The target is an RNA-binding protein from the Terrabacteria group, and the sequence shown may be one domain of it.

Target sequence: MINFKLETEYIELNKLLKVTQICSSGGIANHLITDKLVRVDGEIETRKRCKIRSGQRVTYKNKSILVE

Starting antibody Fv, heavy chain variable domain (HC) and light chain variable domain (LC): VH: EVQLVESGGGLVQPGGSLRLSCAASGLTDDLFAERWVRQAPGKGLEWVSLIRPLGTTYYADSVKGRFIISRHNSKNILYLQMNSLRAEDTAVYFCARPLDDGNSLVWGQGTAVTVSA VL: DIQLTQSPSFLSASVGDRVTITCRASQGIDSQLAWYQQKPGRAPKLLIYAADSLQSGVPSRFSGSGSGTVFTLTISSLQPEDFATYYCQQKDDGTWTFGQGTKLEIK

This is the structural model for those sequences.
Amino acid sequence: MINFKLETEYIELNKLLKVTQICSSGGIANHLITDKLVRVDGEIETRKRCKIRSGQRVTYKNKSILVE
Amino acid sequence: EVQLVESGGGLVQPGGSLRLSCAASGLTDDLFAERWVRQAPGKGLEWVSLIRPLGTTYYADSVKGRFIISRHNSKNILYLQMNSLRAEDTAVYFCARPLDDGNSLVWGQGTAVTVSA
Amino acid sequence: DIQLTQSPSFLSASVGDRVTITCRASQGIDSQLAWYQQKPGRAPKLLIYAADSLQSGVPSRFSGSGSGTVFTLTISSLQPEDFATYYCQQKDDGTWTFGQGTKLEIK
Repeated sequence: MINFKLETEYIELNKLLKVTQICSSGGIANHLITDKLVRVDGEIETRKRCKIRSGQRVTYKNKSILVE
Repeated sequence: EVQLVESGGGLVQPGGSLRLSCAASGLTDDLFAERWVRQAPGKGLEWVSLIRPLGTTYYADSVKGRFIISRHNSKNILYLQMNSLRAEDTAVYFCARPLDDGNSLVWGQGTAVTVSA
Repeated sequence: DIQLTQSPSFLSASVGDRVTITCRASQGIDSQLAWYQQKPGRAPKLLIYAADSLQSGVPSRFSGSGSGTVFTLTISSLQPEDFATYYCQQKDDGTWTFGQGTKLEIK
């Protein structure tokens, strides 16, 4: 479980994956998202720049980010 | 096997209240978004409410201010408190939630609510 | 608000037919569209998610396509058990919107 504290209204999904070090680059993050490997609140999300807000949970394989 | 069972439906007069429950079994401890969806007799599916993992709630305009979604995390129970009921709230109410296995979505079998004088 | 419109609203077809149902969104939704099957007296069953991904356990005769504003569900060879109502559904910021449904009858 990764806890990520959001200081703004939202963060884009691809940036969230990079800043939490699930991905080493934005290009890898984009690829994971468009390949239907990333879930937001339990549902597959394919929009690379999906806005993630406080209170949401992002998952990839067995890794989880709780956005606070 | 994850199963969702709704309860609490019944017959109620306009202006009355009901509390629906959705009990989950076979779940992990992980929290995901949970929803209520309803279907009036002979009509299509209508989303009603959402609760996000950390408790933020959203409602369809048709129920906002009258319905309250909540949950008891330690008992894996989702609730829908329905107040100021109207005839147009007559429907079968389903709960729905995603599973941990990636792409699966589980629905309960529904509980019927009839609002009639 | 995003509106989803299905066509046709009612469809009658024979076993073995290829059937196509269309869902049009009032604005772009990328690939964030799902298809559900619902039989009378039962809960909806997810068939297709993310426009074209087949849900586990769903027969391969079901397929989805489209992006942006126009999406299709195809049944390549209709079976008797496919008699049902079909709904498209999108999500936006956690909320769900359903199409009005397509009732499929088997001749």

All structures and binding effects described here are computed by a structural model; they are plausible, but none has been verified by measurement.

## HC D101E

The first variant carries D101E in CDR-H3 of HC, and the reference is the starting design. Residues are numbered sequentially along each chain. In the reference, Asp101 makes only a marginal contact with target Arg39.

Bearing the D101E substitution, the binder is predicted to bind the target more strongly, and the variant becomes the reference. Glu101 touches Arg39 as lightly as Asp101 did. Elsewhere, the side chain of HC Asn103 gains a hydrogen bond to the backbone of target Ile44, while LC Gln32 loses one to Glu45. The replacement keeps the negative charge on a slightly longer side chain, but the direct contacts do not explain the gain.

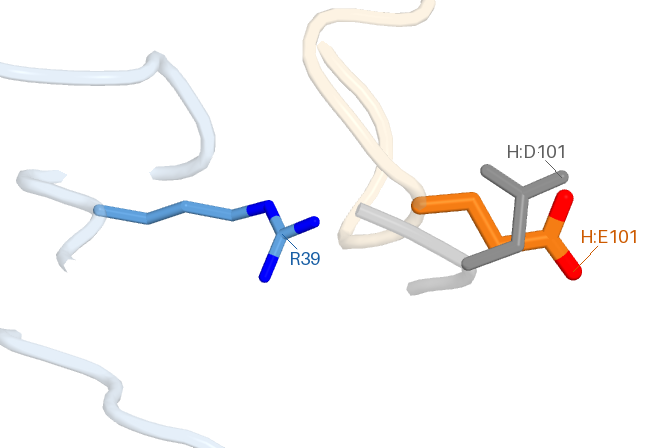
Close-up of HC D101E, with the old side chain in gray, the new one in orange and target residue Arg39 in blue. Only one of the repeated predictions is pictured each time, with dashes for its possible hydrogen bonds; the description keeps to bonds found in a majority of the models.

## HC L99G

L99G is also in CDR-H3. Leu99 sits near target Gly42 but makes little contact with it, so a large hydrophobic side chain is doing little visible work there.

L99G was evaluated for its effect on binding to the target, and the predicted call is favorable; the variant is carried forward. Gly99 has no lasting target contact of its own. In CDR-H1, however, Phe32 now packs against target Asp41, and Ala33 forms a backbone-to-backbone hydrogen bond with the same residue. A plausible reason is that removing a bulky, underused side chain lets the neighboring loop sit closer.

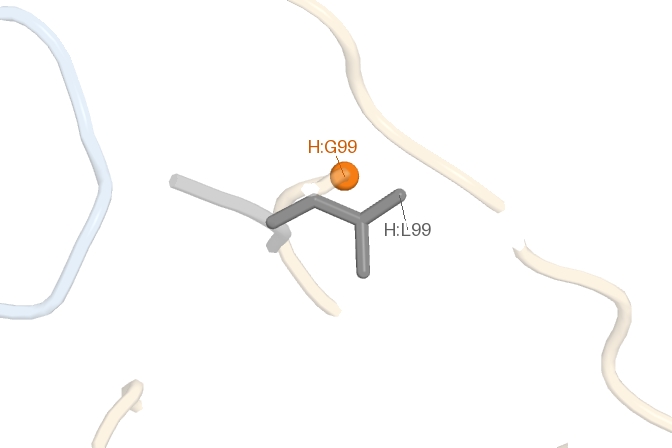
Close-up of HC L99G; no target residue lies close enough to be drawn.

## HC A33G

A33G falls in CDR-H1, at the residue whose backbone is hydrogen-bonded to the backbone of target Asp41. The replacement removes only a methyl group.

Judged against the reference, the A33G variant's hold on the target is predicted to be looser, and the reference stays as it was. Gly33 keeps the backbone hydrogen bond to Asp41, and the side chain of LC Lys91 even gains one to the backbone of Ile44. The listed contacts therefore do not account for the loss. Glycine's greater flexibility may make the loop less well ordered.

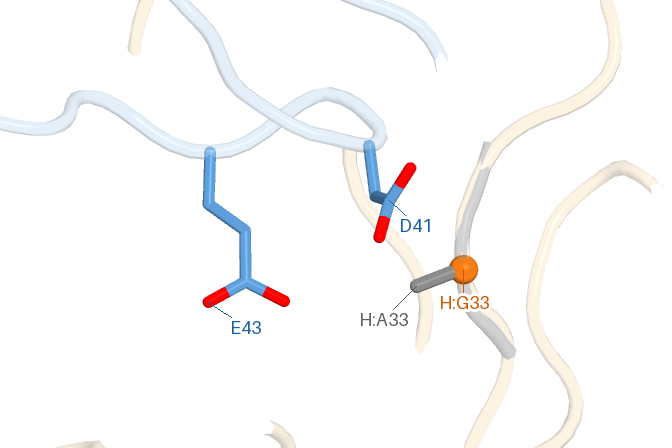
Close-up of HC A33G, with target residues Asp41 and Glu43.

## HC D29N

D29N is another CDR-H1 replacement. In the reference model Asp29 has no steady contact with the target. Asparagine is nearly the same size but carries no charge.

Once D29N is made, the binder is expected to grip the target more loosely than the reference does, so aspartate is retained. Asn29 makes no steady contact either, and no other contact changes. The interface offers no direct explanation; since charge is the main difference between the two side chains, the lost negative charge may matter at longer range, facing a target rich in lysine and arginine.

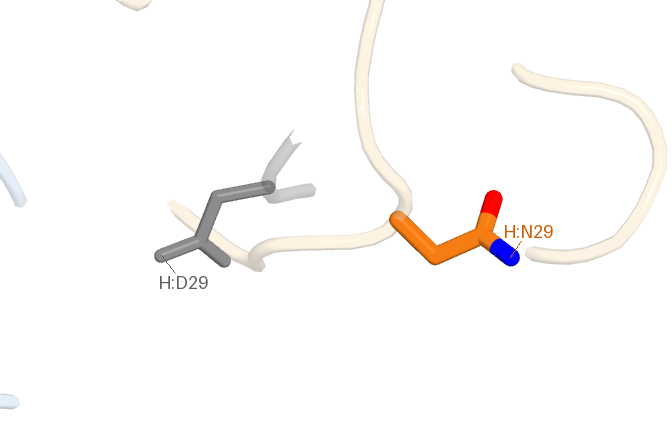
Close-up of HC D29N, with the old binder laid onto the new pose; no target residue lies close enough to be drawn.

## HC R35G

R35G removes the whole side chain of a CDR-H1 residue. In the reference, Arg35 forms a salt bridge with target Glu43.

Judged against the reference, R35G is predicted to confer greatly diminished binding to the target, and it is not kept. Gly35 makes no steady contact. Several new hydrogen bonds appear: HC Gly102 pairs backbone to backbone with Ile44, the HC Ser104 side chain reaches Glu43, and the LC Lys91 side chain reaches the backbone of Val40. HC Phe32 meanwhile loses its packing on Asp41. The likely reason for the large loss is that Glu43 is deprived of its positively charged partner, which the new hydrogen bonds do not replace.

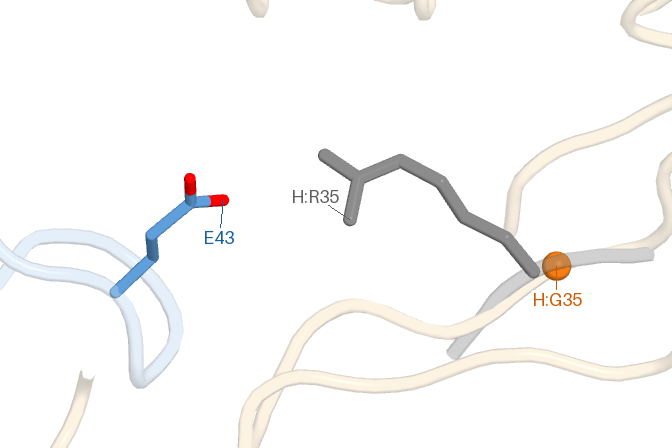
Close-up of HC R35G, with target residue Glu43.

## HC R35N

R35N tests the same position with a shorter side chain that is polar but uncharged. The residue replaced is again Arg35, with its salt bridge to target Glu43.

Bearing the R35N substitution, the binder is predicted to bind the target less strongly, and arginine remains in the reference. Asn35 has no steady target contact, so polarity alone does not recover the interaction. Like the glycine variant, this one suggests that Glu43 favors a side chain here that is both long and positively charged. The predicted loss is smaller than with glycine.

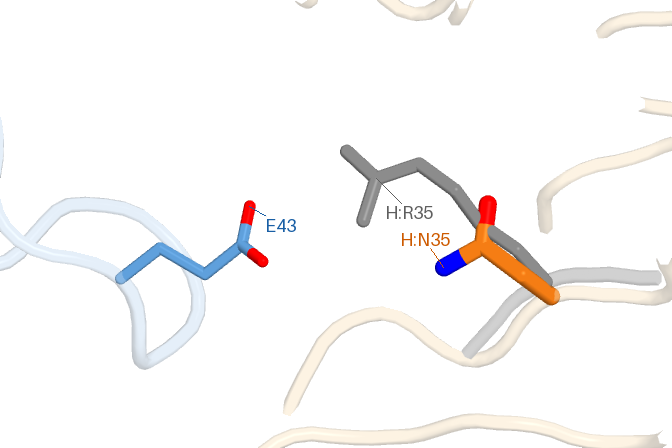
Close-up of HC R35N, with target residue Glu43.

## LC K91R

K91R moves to CDR-L3 of LC. Lys91 forms a salt bridge with target Glu43, and the replacement exchanges one positive side chain for another.

K91R was evaluated for its effect on binding to the target, and the predicted call is neutral; the reference keeps lysine. Arg91 makes more contacts than Lys91: it packs on Glu43, forms salt bridges with Glu43 and Glu45, and hydrogen-bonds to the backbone of Ile44, while its own backbone bonds to Arg47. LC Trp96 also gains a hydrogen bond to Glu43. Arg91 is, however, close to the like charge of target Arg47, and this repulsion may offset the gains.

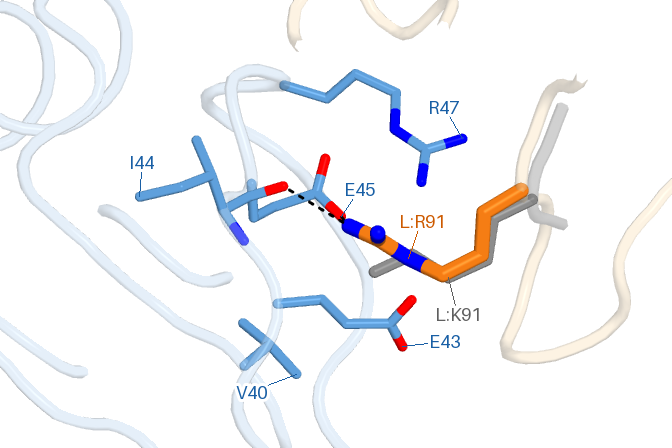
Close-up of LC K91R, with target residues Val40, Glu43, Ile44, Glu45 and Arg47.

## LC Q32R

Q32R places a positive charge in CDR-L1. The neutral Gln32 hydrogen-bonds to target Thr46 and packs against target Arg47.

Judged against the reference, the Q32R variant's hold on the target is predicted to be much looser, and glutamine stays. The model does not settle on a reliable placement for this variant, so its contacts cannot be read. A reasonable inference is that an arginine introduced beside target Arg47 is repelled by it, whereas the uncharged glutamine can lie against the same residue.

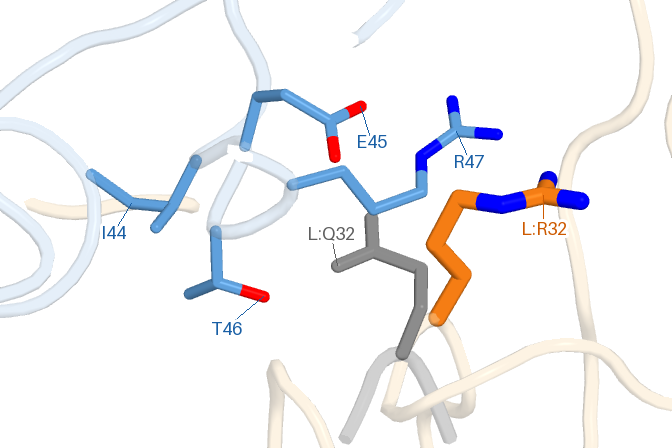
Close-up of LC Q32R, with target residues Ile44, Glu45, Thr46 and Arg47.

## HC P98G

P98G returns to CDR-H3. Pro98 packs against target Gly42 and Glu43 with its compact, rigid ring.

Once P98G is made, the binder is expected to grip the target far more loosely than the reference does, and proline is kept. Gly98 has no steady contact with the target. The effect extends to CDR-H1, where Phe32 no longer packs on Asp41 and Ala33 loses its backbone hydrogen bond to that residue. Glycine has no side chain to fill the space and is more flexible than proline, which probably explains the disruption.

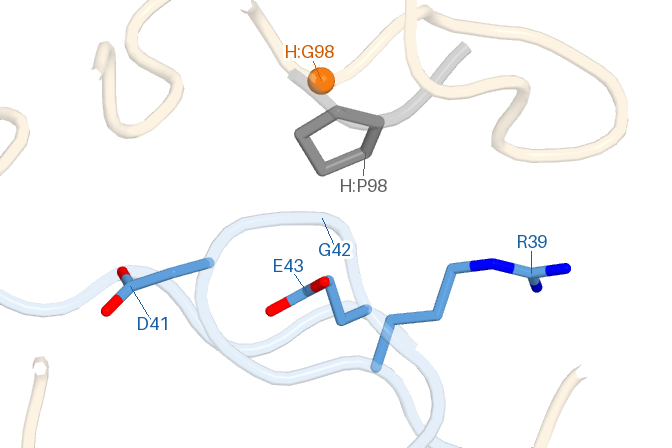
Close-up of HC P98G, with target residues Arg39, Asp41, Gly42 and Glu43.

## HC G102R

G102R adds a long, charged side chain to CDR-H3. Gly102 contacts the target through its backbone, which hydrogen-bonds to Arg39.

Judged against the reference, G102R is predicted to confer no change in binding to the target, and glycine is retained. Arg102 preserves the backbone hydrogen bond to Arg39, and its side chain adds one to the backbone of Lys36. That extra bond may be offset by the cost of bringing a positive charge near a lysine and an arginine.

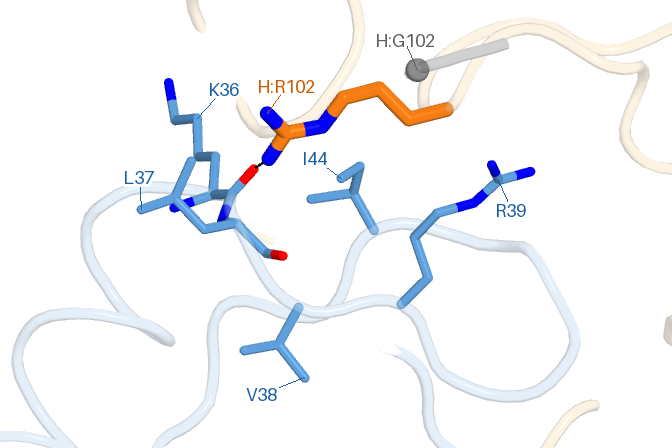
Close-up of HC G102R, with target residues Lys36, Leu37, Val38, Arg39 and Ile44.

## LC W96R

W96R replaces a large aromatic residue in CDR-L3 with a positively charged one. In the reference, Trp96 makes only slight contact with target Glu43.

Bearing the W96R substitution, the binder is predicted to bind the target more strongly, and the variant becomes the reference. Arg96 forms a salt bridge with Glu43, and LC Tyr49 now packs on Lys36. In exchange, LC Asp52 loses its salt bridge with Lys36. HC Arg52 is also no longer crowded by the like charge of target Arg53. The opposite charges of Arg96 and Glu43 probably account for much of the gain.

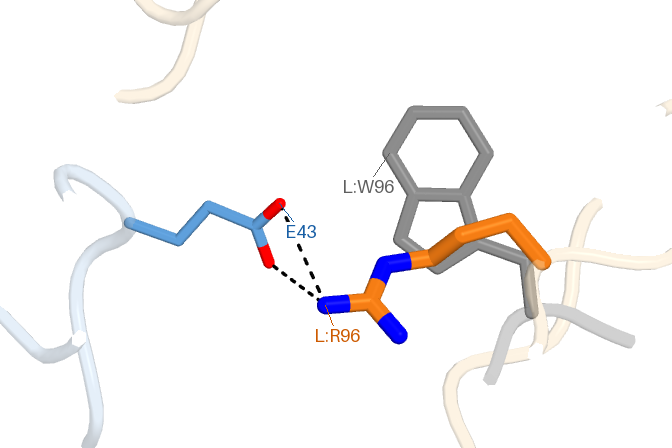
Close-up of LC W96R, with target residue Glu43.

## LC K91L

K91L revisits CDR-L3 in the updated reference, where Lys91 forms a salt bridge with target Glu45 but lies near the like charge of target Arg47. Leucine removes the charge.

K91L was evaluated for its effect on binding to the target, and the predicted call is neutral; lysine stays. Leu91 only grazes Glu43 and Arg47. Around it, HC Leu54 packs on Glu68, LC Asp30 packs on Arg47, and the backbone of LC Asp92 hydrogen-bonds to Arg47. Losing the attraction to Glu45 may be balanced by relief from Arg47, in keeping with the neutral arginine variant.

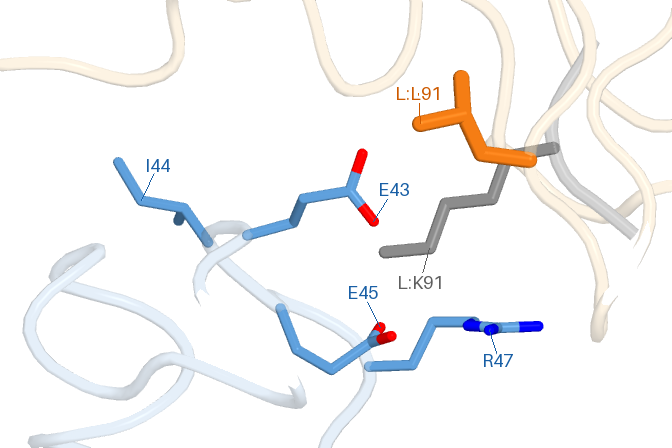
Close-up of LC K91L, with target residues Glu43, Ile44, Glu45 and Arg47.

## HC P53Y

P53Y enlarges a CDR-H2 residue. Pro53 packs against target Asp41 and Arg57.

Judged against the reference, the P53Y variant's hold on the target is predicted to be looser, and proline is kept. Tyr53 makes only marginal contact with Gly55 and Leu66. Three backbone hydrogen bonds disappear: HC Leu31 to Arg57, HC Ala33 to Asp41, and HC Leu54 to Gly55. The bulkier aromatic ring probably does not fit where the compact proline does, disturbing the loops around it.

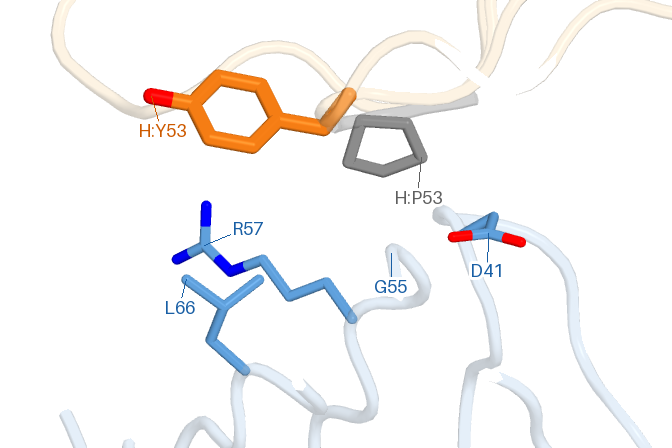
Close-up of HC P53Y, with target residues Asp41, Gly55, Arg57 and Leu66.

## HC R52T

R52T shortens a neighboring CDR-H2 side chain and removes its charge. Arg52 forms a salt bridge with target Asp41 and packs on target Gln56.

Once R52T is made, the binder is expected to grip the target more tightly than the reference does, and the variant is carried forward. The side chain of Thr52 hydrogen-bonds to the backbone of Gly55. The HC Thr56 side chain gains a similar bond to the backbone of Ser54, and LC Asp93 packs on Arg53, though HC Asp30 no longer packs on Arg57. A small polar side chain seems to suit this stretch of target backbone, apparently compensating for the lost salt bridge.

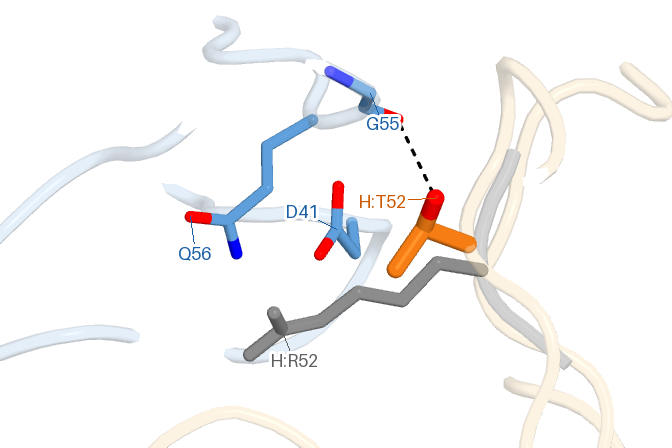
Close-up of HC R52T, with target residues Asp41, Gly55 and Gln56.

## HC L54F

L54F exchanges one hydrophobic CDR-H2 residue for a larger, aromatic one. Leu54 packs on target Gly55 and Leu66 and shares a backbone-to-backbone hydrogen bond with Gly55.

Judged against the reference, L54F is predicted to confer diminished binding to the target, and leucine is retained. Phe54 keeps all of these contacts and also packs on Glu68, so the contacts do not explain the loss. The larger ring may simply fit less comfortably.

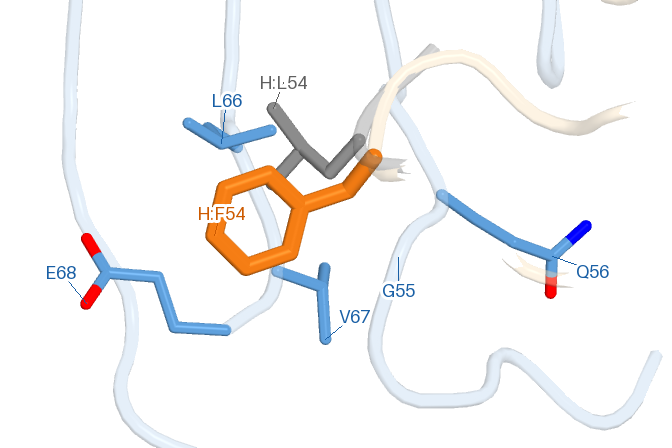
Close-up of HC L54F, with target residues Gly55, Gln56, Leu66, Val67 and Glu68.

## Final design

The best design overall is the R52T variant, which combines D101E, L99G and R52T in HC with W96R in LC. It is predicted to bind far more strongly than the starting design.

Final antibody Fv, HC and LC: VH: EVQLVESGGGLVQPGGSLRLSCAASGLTDDLFAERWVRQAPGKGLEWVSLITPLGTTYYADSVKGRFIISRHNSKNILYLQMNSLRAEDTAVYFCARPGDEGNSLVWGQGTAVTVSA VL: DIQLTQSPSFLSASVGDRVTITCRASQGIDSQLAWYQQKPGRAPKLLIYAADSLQSGVPSRFSGSGSGTVFTLTISSLQPEDFATYYCQQKDDGTRTFGQGTKLEIK

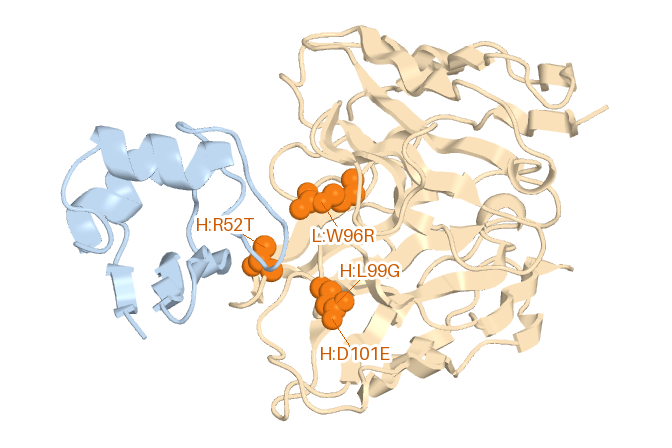
The whole final complex, with the target in pale blue, the binder in pale orange, and the side chains that differ from the start as orange spheres.

## What this target wants from a binder

The predictions favor meeting target Glu43 with positive charge. HC Arg35 is the clearest case, since both glycine and asparagine weaken the modelled binding, and LC Arg96 adds a second salt bridge. Near target Arg47, added positive charge is a risk: LC position 32 favors neutral glutamine over arginine. LC position 91 is permissive, with lysine, arginine and leucine ranking about equally.

Around target Asp41 to Glu43, compact residues do best. HC Pro98 and Ala33 are both preferred to glycine, and HC Pro53 to tyrosine. Along target Gly55 and Leu66, HC position 52 favors a small polar threonine, and position 54 favors leucine over phenylalanine.

In CDR-H3, glycine is preferred to leucine at HC 99 and glutamate to aspartate at 101, while 102 accepts glycine or arginine. HC Asp29 is best left negatively charged; in the final model it forms a salt bridge with target Arg57. The things to avoid are uncharged replacements for Arg35, new positive charge beside Arg47, bulky aromatics in CDR-H2, and glycine where proline or alanine shapes the loop.